The target was a type II toxin-antitoxin system RelE/ParE family toxin from Alphaproteobacteria.

Target sequence: MKDVEFHNWAIEYGITDSMLCVAAKEIEDGLVDARLGGFLLKKRVAAPGRGKSGSYRTIVGYRQADRLIFVHGFAKNEADNINKSEKKALRKLCDIYMGADDKKLVEMISKNTILEIKCNEPDTEERS

Starting nanobody, numbered sequentially: EVQLVESGGGLVQAGGSLRLSCVASGIPRGLGFMAWYRQPPGNERDWVATIIRDVIEYADSVKGRFTVSRDNAKNTLYLQMNSLEPEDTATYYCWDRSRRIWGQGTLVTVSS

Co-folded model of the target and the binder:
């Protein structure tokens, strides 16, 4: 799943659900770039056929065997890391998403607060 | 081209209120991870508040007096400033974290 504002950023930067599904699979396999405390992770998302300039950094809330939600993204070439106030805000948002019960989660999807990631197109690439 | 334009600054007496606006243009899908900063005369730029979605963090110096809100239909971020003090005198900037874009700033002067 993805936060609606992350989704809007992703579209602006040409990041597809297929790219997010690859990153989500890697996270589920324990491949993350940094753990930021709590449920919060930093994960790179690589664009197909692009070098280092095509990579993006994402902030992900992950609760193992439960849910994975992309919450924010940056271009890889940004010099700045997440500062203290930004990290605190992202942790609070992540805690809201990770603490939601099933009824609240359905409500958030119905209101387009969060969106499902469409991983049902895995056959677009045969590279394995 | 993405631009941020602040407005609503001015002269106000201590204890007064002002509402600042930050209008974003050239962002086809709306606001994202945003912040307010301020730069007092002759000083470094200070963090005021950060907003992502409905989560808002405030600097301790403004907590309880300042309120951030936004209108996504108008691509506008607001800063409601209440109980203003002379120490709040600064040029206020909005910041788009996702795109690394600053607004041009709006001056707030709080007189005693």
């Amino acid at each position: 799943m993805k936060d609606v504002e992350f989704h809007n950023w992703a579209i602006e930067y040409g990041i597809t659900d297929s790219m997010l599904c690859v990153a989500a699979k890697e996270i589920e396999d324990g491949l993350v770039d940094a753990r930021l405390g709590g449920f919060l992770l930093k994960k790179r998302v690589a664009a197909p056929g692009r070098g280092k300039s095509g990579s993006y950094r994402t902030i992900v809330g992950y609760r193992q065997a439960d849910r994975l939600i992309f919450v924010h993204g940056f271009a890889k070439n940004e010099a700045d890391n997440i500062n203290k106030s930004e990290k605190k805000a992202l942790r609070k948002l992540c805690d809201i998403y990770m603490g939601a019960d099933d009824k609240k989660l359905v409500e958030m999807i119905s209101k387009n607060t969060i969106l499902e990631i469409k991983c049902n197109e895995p056959d677009t690439e045969e590279r394995s | 081209e993405v631009q941020l334009v602040e407005s609503g600054g001015g002269l106000v007496q201590a204890g007064g209120s002002l509402r600042l606006s930050c209008v974003a243009s050239g962002i086809p899908r709306g606001l994202g991870f945003m912040a307010w900063y301020r730069q007092p005369p002759g000083n470094e730029r200070d963090w005021v508040a950060t907003i992502i979605r409905d989560v808002i963090e405030y600097a301790d110096s403004v907590k309880g007096r300042f309120t951030v809100s936004r209108d996504n239909a108008k691509n506008t971020l607001y800063l409601q400033m209440n109980s203003l003090e002379p120490e709040d005198t600064a040029t206020y900037y909005c910041w788009d974290r996702s795109r690394r874009i600053w607004g041009q700033g709006t001056l707030v002067t709080v007189s005693s």

Nothing was measured experimentally; all structures and binding effects were computational predictions.

Step 1. The bottom line on L31F+F33I+T50V+E57S was poorer predicted binding. Binder Ile33 kept the phenylalanine's packing partners, and Val50 packed against target Ser85 and Ala89. However, Ser57 gave up the salt bridges to target Lys88 and Lys92, which probably outweighed the added packing.

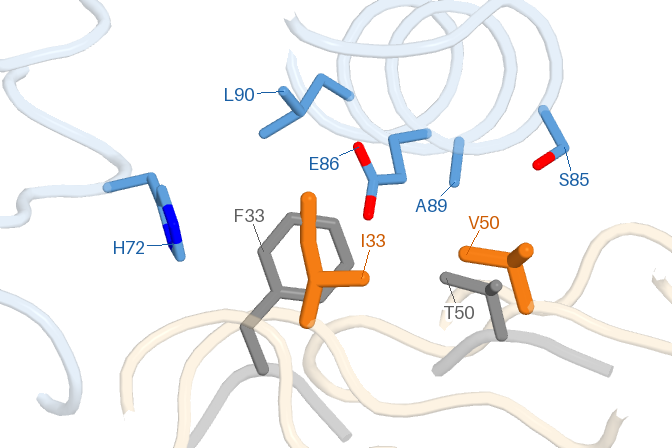
F33I+T50V near target His72, Ser85, Glu86, Ala89 and Leu90, with old side chains gray, new ones orange and target residues blue. Dashes in these pictures mark polar contacts in a single prediction; the text counts only contacts that most of the models share.

Step 2. Set against the parent sequence, still the starting nanobody, R29Y+I52V+R97S+R100G was about equal in predicted binding and was not kept. The binder lost salt bridges to target Glu78, Asp80 and Glu86. New hydrogen bonds, from binder Ser97 to target His72 and binder Tyr37 to target Glu86, may have compensated.

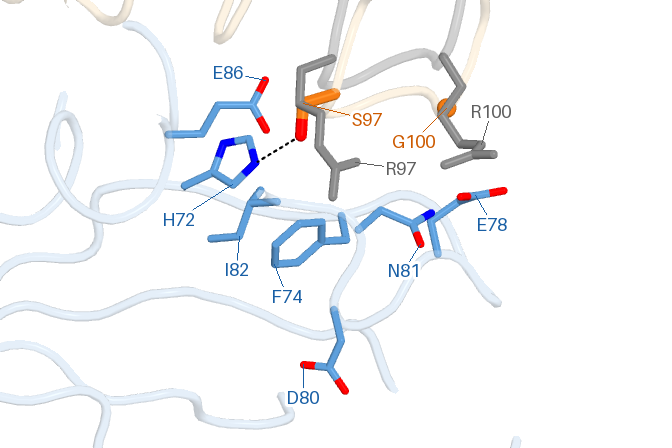
R97S+R100G near target His72, Glu78, Asp80 and Glu86.

Step 3. In simulations, L31K+E57W+R100Y was predicted to bind less favorably than the parent sequence. Binder Trp57 still lay against target Lys88 and Lys92 but could not pair with their charges, and binder Tyr100 lost the salt bridge to target Asp80. Aromatic packing seemed a poor substitute.

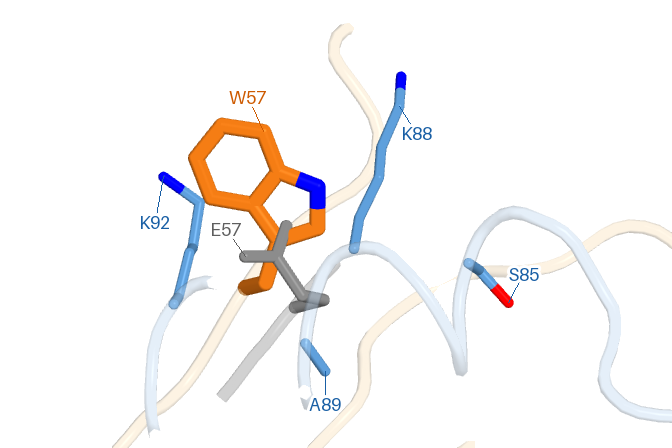
E57W beside target Lys88 and Lys92.

Step 4. When R29I+I52W+R97F+S98V was introduced, the predicted complex was far weaker. No reliable binding arrangement emerged, so contacts could not explain the loss. Tryptophan may have been too bulky where binder Ile52 had met target Ala89 and Leu93.

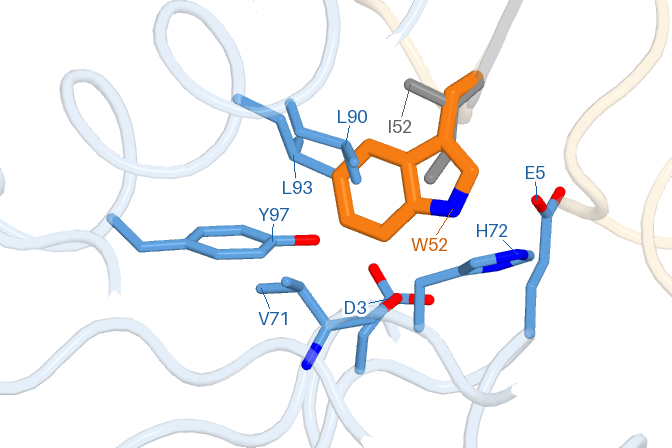
I52W laid onto the parent's pose, near target Leu90 and Leu93.

Step 5. R29E+F33H+I52A+S98T appeared highly detrimental to predicted binding, and the binder could not be placed with confidence. One possible cause was the removal of hydrophobic bulk from binder positions 33 and 52, which had covered target Leu90 and Leu93.

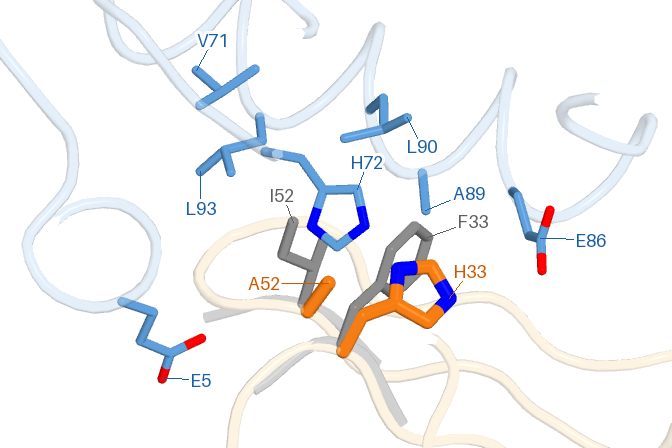
F33H+I52A laid onto the parent's pose, near target His72, Leu90 and Leu93.

Step 6. Following T50Q+R53K+S98A, the modelled complex was much less stable. Binder Arg53 had formed salt bridges with target Asp3 and Glu5, and lysine preserved its charge. Without a trustworthy structure, the cause remained unresolved.

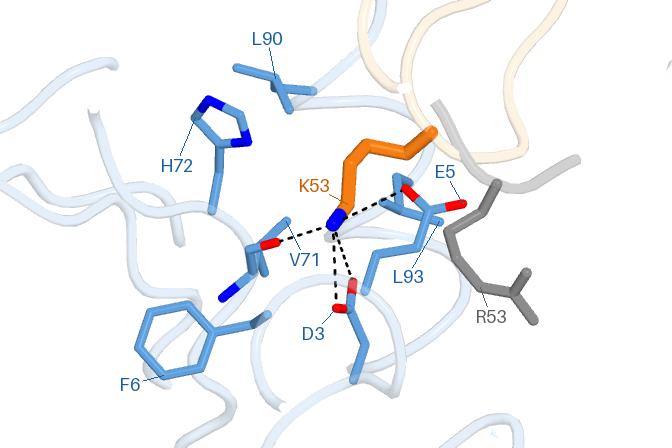
R53K near target Asp3, Glu5 and Leu93.

Step 7. For G32R+E57A+R99N, the bottom line was poorer predicted binding. Binder Ala57 lost the salt bridges to target Lys88 and Lys92, and binder Asn99 lost the one to target Glu12. The binder shifted, plausibly because these anchors were gone.

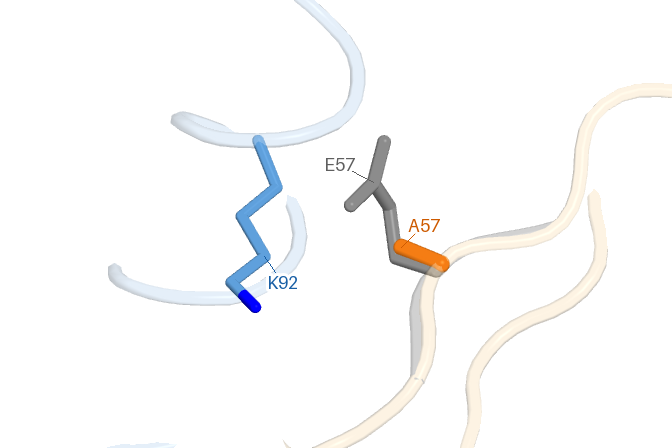
E57A near target Lys92, with the parent laid onto the new pose.

Step 8. Compared with the parent sequence, L31Y+F33E+R97Y showed inferior computed binding. In a shifted pose, binder Glu33 sat near target Asp3, where like charges probably repelled. Binder Tyr97 traded the arginine's salt bridges for packing against target Ala89, Leu90 and Leu93.

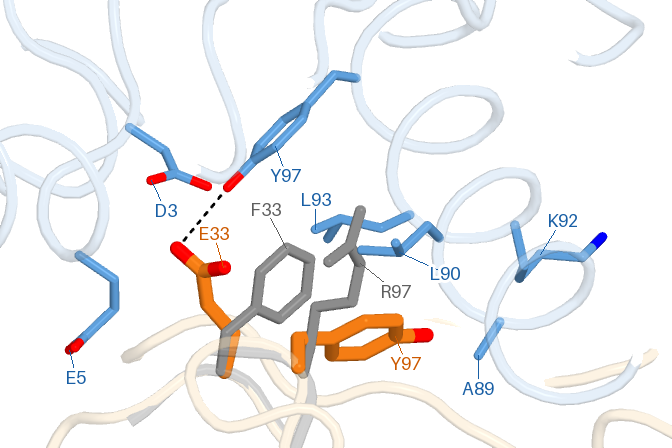
F33E+R97Y near target Asp3, Ala89 and Leu93, with the parent laid onto the new pose.

Step 9. In simulations, F33L+R97S+R100G was predicted to bind more favorably, and it became the parent sequence. Binder Leu33 retained packing against target His72, Glu86 and Leu90. The two arginines' salt bridges disappeared, but binder Ser97 hydrogen-bonded to target His72 and Glu86, and binder Trp95 to that same glutamate. Smaller side chains may have let the CDR3 loop settle closer. R97S+R100G had also been part of the neutral step 2, so the accompanying mutations evidently mattered.

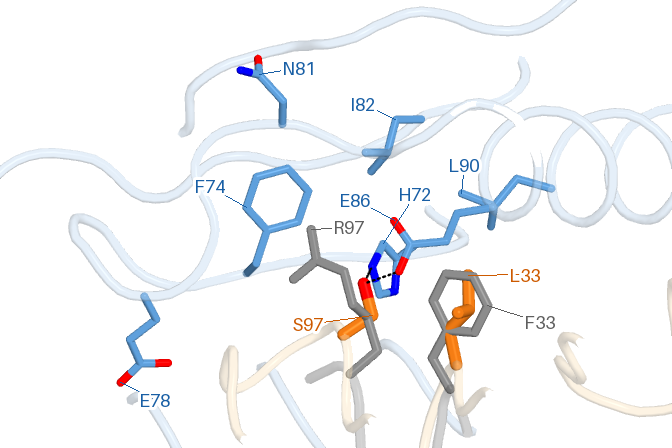
F33L+R97S near target His72, Glu86 and Leu90.

Step 10. With R29Y+I52V+S98G introduced, the predicted complex was about as tight as before, and the parent sequence stayed. Binder Tyr29 and Val52 added packing against target Glu12 and Leu90, respectively. Binder Gly98 exchanged packing on target Trp9 and a hydrogen bond to Gly73 for backbone hydrogen bonds to target Trp9 and Ala75. Gains and losses apparently balanced.

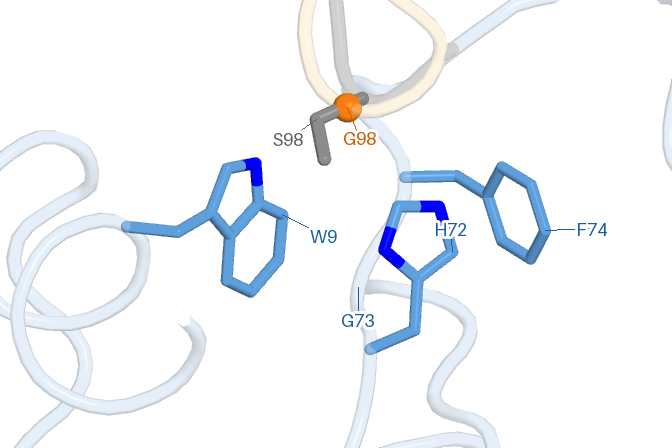
S98G near target Trp9 and Gly73.

Step 11. P28L+R53Q+I56L+S98G appeared beneficial to predicted binding and was carried forward. Binder Gln53 replaced the salt bridges to target Asp3 and Glu5 with a hydrogen bond to Asp3, keeping its packing. Binder Gly98 again bonded through its backbone to target Trp9 and Ala75, while binder Arg29 gained packing and a backbone hydrogen bond with target Glu12. Binder Leu28 only grazed the target, and Leu56 made no lasting contact. No single mutation could be credited.

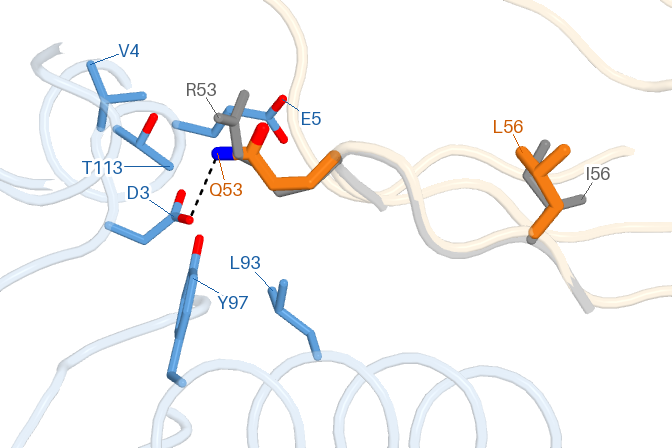
R53Q+I56L, shown with target Asp3, Glu5 and Leu93.

Step 12. After L33V+T50N+S97A, the modelled complex was far less stable than that of the new parent sequence. Binder Ala97 lacked serine's hydroxyl and lost the hydrogen bond to target Glu86. The binder adopted a different pose, its Val33 leaving target Glu86 and Leu90 for Glu5 and Leu93.

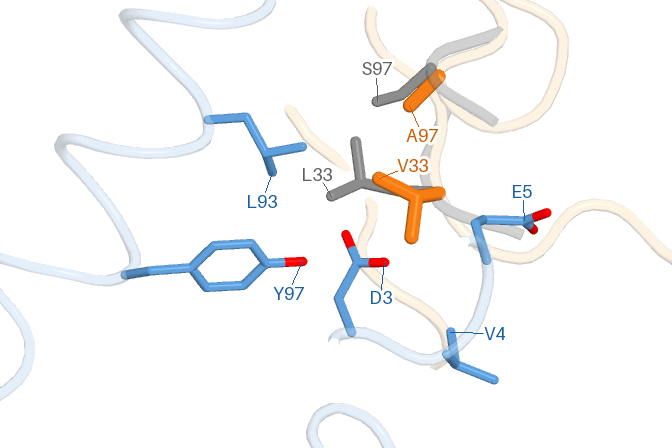
L33V+S97A with target Glu5 and Leu93, the parent laid onto the new pose.

Step 13. The verdict on L28P+R29H+G98S was poorer predicted binding. Binder His29 lost the arginine's contacts with target Glu12, and binder Ser98 lost the backbone hydrogen bond to target Trp9. Both gained other hydrogen bonds, so the contacts did not clearly explain the decline.

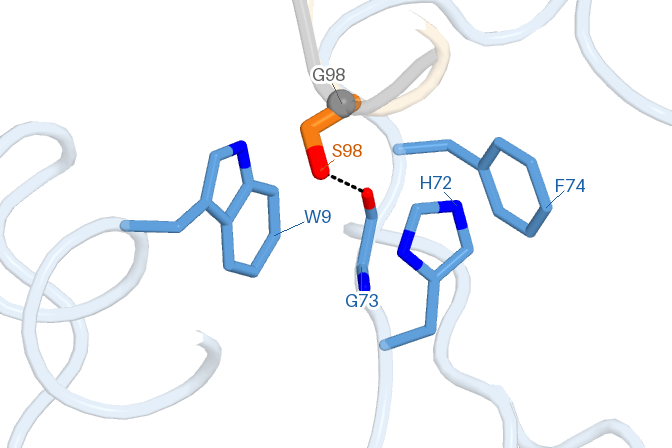
G98S near target Trp9, His72 and Gly73.

Step 14. Set against the parent sequence, G30D+L31S+T50L was far inferior in predicted binding. All three binder positions had only brushed the target, and the variant gave no dependable structure. Repulsion between binder Asp30 and target Glu12 was conceivable but unconfirmed.

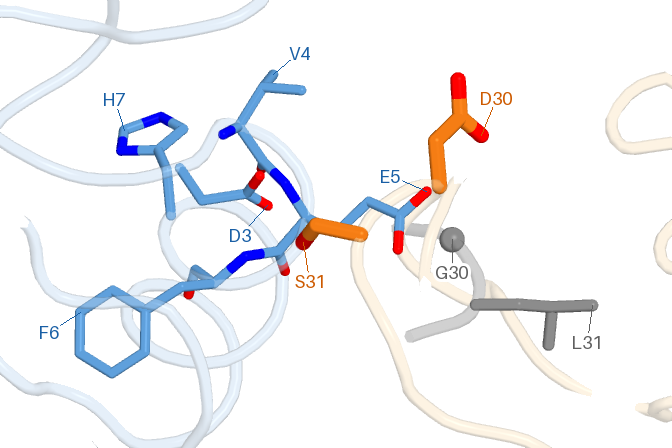
G30D+L31S laid onto the parent's pose, near target Asp3 through His7.

Step 15. In simulations, L28P+R29H+L33F+G100R was computed to bind less favorably than the parent sequence. Binder Phe33 packed more widely, and binder Arg100 formed a salt bridge with target Glu86. As in step 13, however, binder His29 did not reach target Glu12, a possible but unisolated cause.

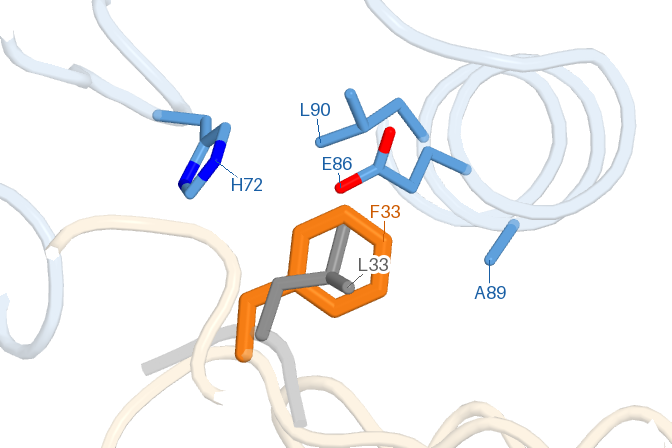
L33F near target His72, Glu86, Ala89 and Leu90.

Step 16. When Q53H+V55M+E57I+W95E was introduced, the computed complex was much weaker. Binder His53 and Met55 kept their predecessors' contacts, which pointed to the other mutations. Binder Ile57 lost the salt bridges to target Lys88 and Lys92, and binder Glu95 replaced a hydrogen bond to target Glu86 with a like charge.

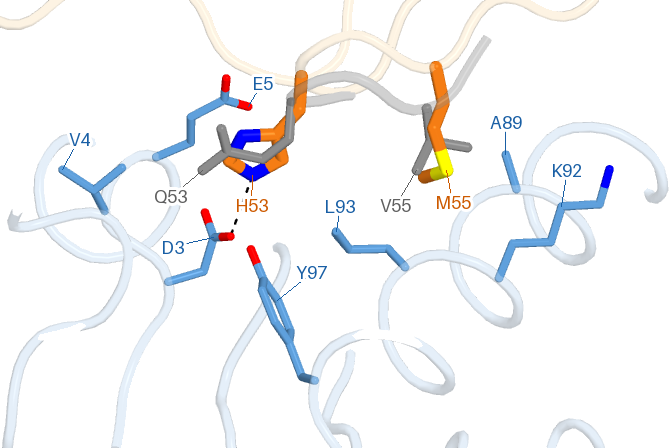
Q53H+V55M near target Asp3, Glu5, Lys92 and Leu93.

Step 17. L31I+L33V+V55N+G100A looked strongly detrimental to predicted binding. The pose changed, with binder Val33 again moving to target Glu5 and Leu93. Polar binder Asn55 abandoned the helical patch of target Ala89, Lys92 and Leu93 for a hydrogen bond to target Lys104. Lost hydrophobic fit was a plausible explanation.

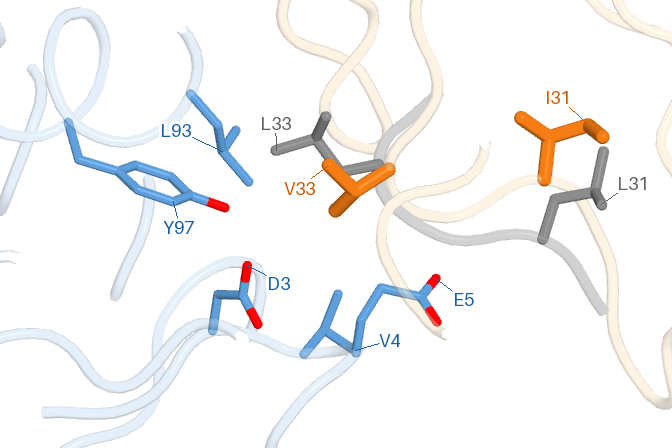
L31I+L33V with target Glu5 and Leu93, the parent laid onto the new pose.

Step 18. Following L33K+E57D+G98R, the predicted complex was far less stable, and its geometry was uncertain. In the parent's arrangement, binder Lys33 would have brought a charge against target Leu90, and binder Arg98 might have crowded target Trp9.

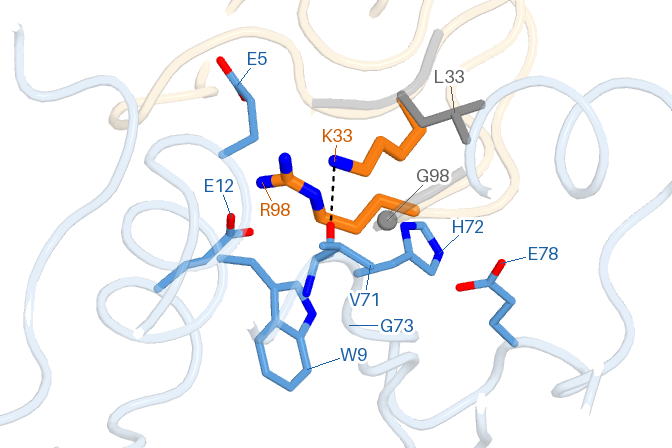
L33K+G98R near target Trp9, Glu12 and His72.

The best design came from step 11 and carried P28L+F33L+R53Q+I56L+R97S+S98G+R100G. Its predicted binding was far better than the starting nanobody's, and its interface was modelled with confidence.

Final sequence: EVQLVESGGGLVQAGGSLRLSCVASGILRGLGLMAWYRQPPGNERDWVATIIQDVLEYADSVKGRFTVSRDNAKNTLYLQMNSLEPEDTATYYCWDSGRGIWGQGTLVTVSS

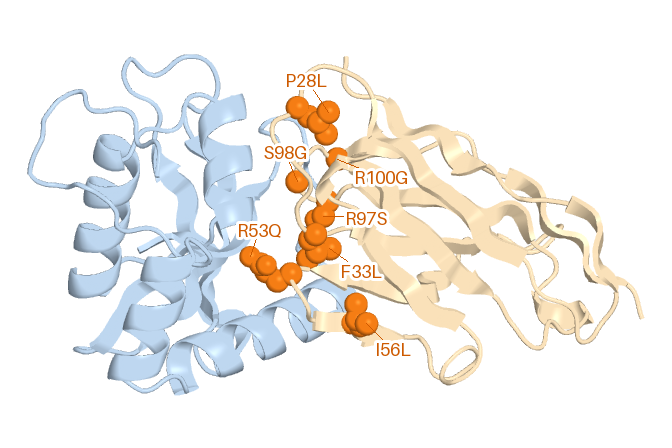
The final complex, with the target pale blue, the binder pale orange and the mutated side chains as orange spheres.

Because mutations always came in groups, preferences at single positions remained inferences. The predictions favored medium-sized hydrophobic side chains, binder Leu33, Ile52 and Val55, against the target helix bearing Ala89, Leu90 and Leu93, with binder Glu57 pairing with target Lys88 and Lys92. In CDR3, they favored hydrogen-bond donors, Trp95 and Ser97, facing target Glu86, alongside glycines at binder positions 98 and 100. The target's acidic Asp3, Glu5 and Glu12 were met by binder Gln53, Arg70, Arg29 and Arg99, while framework Tyr37 and Trp47 hydrogen-bonded to target Asn83 and Ser85.

The predictions disfavored every variant that replaced binder Glu57, Thr50 or Leu31, put valine or a charged residue at position 33, or brought a new acidic side chain near the target's own carboxylates.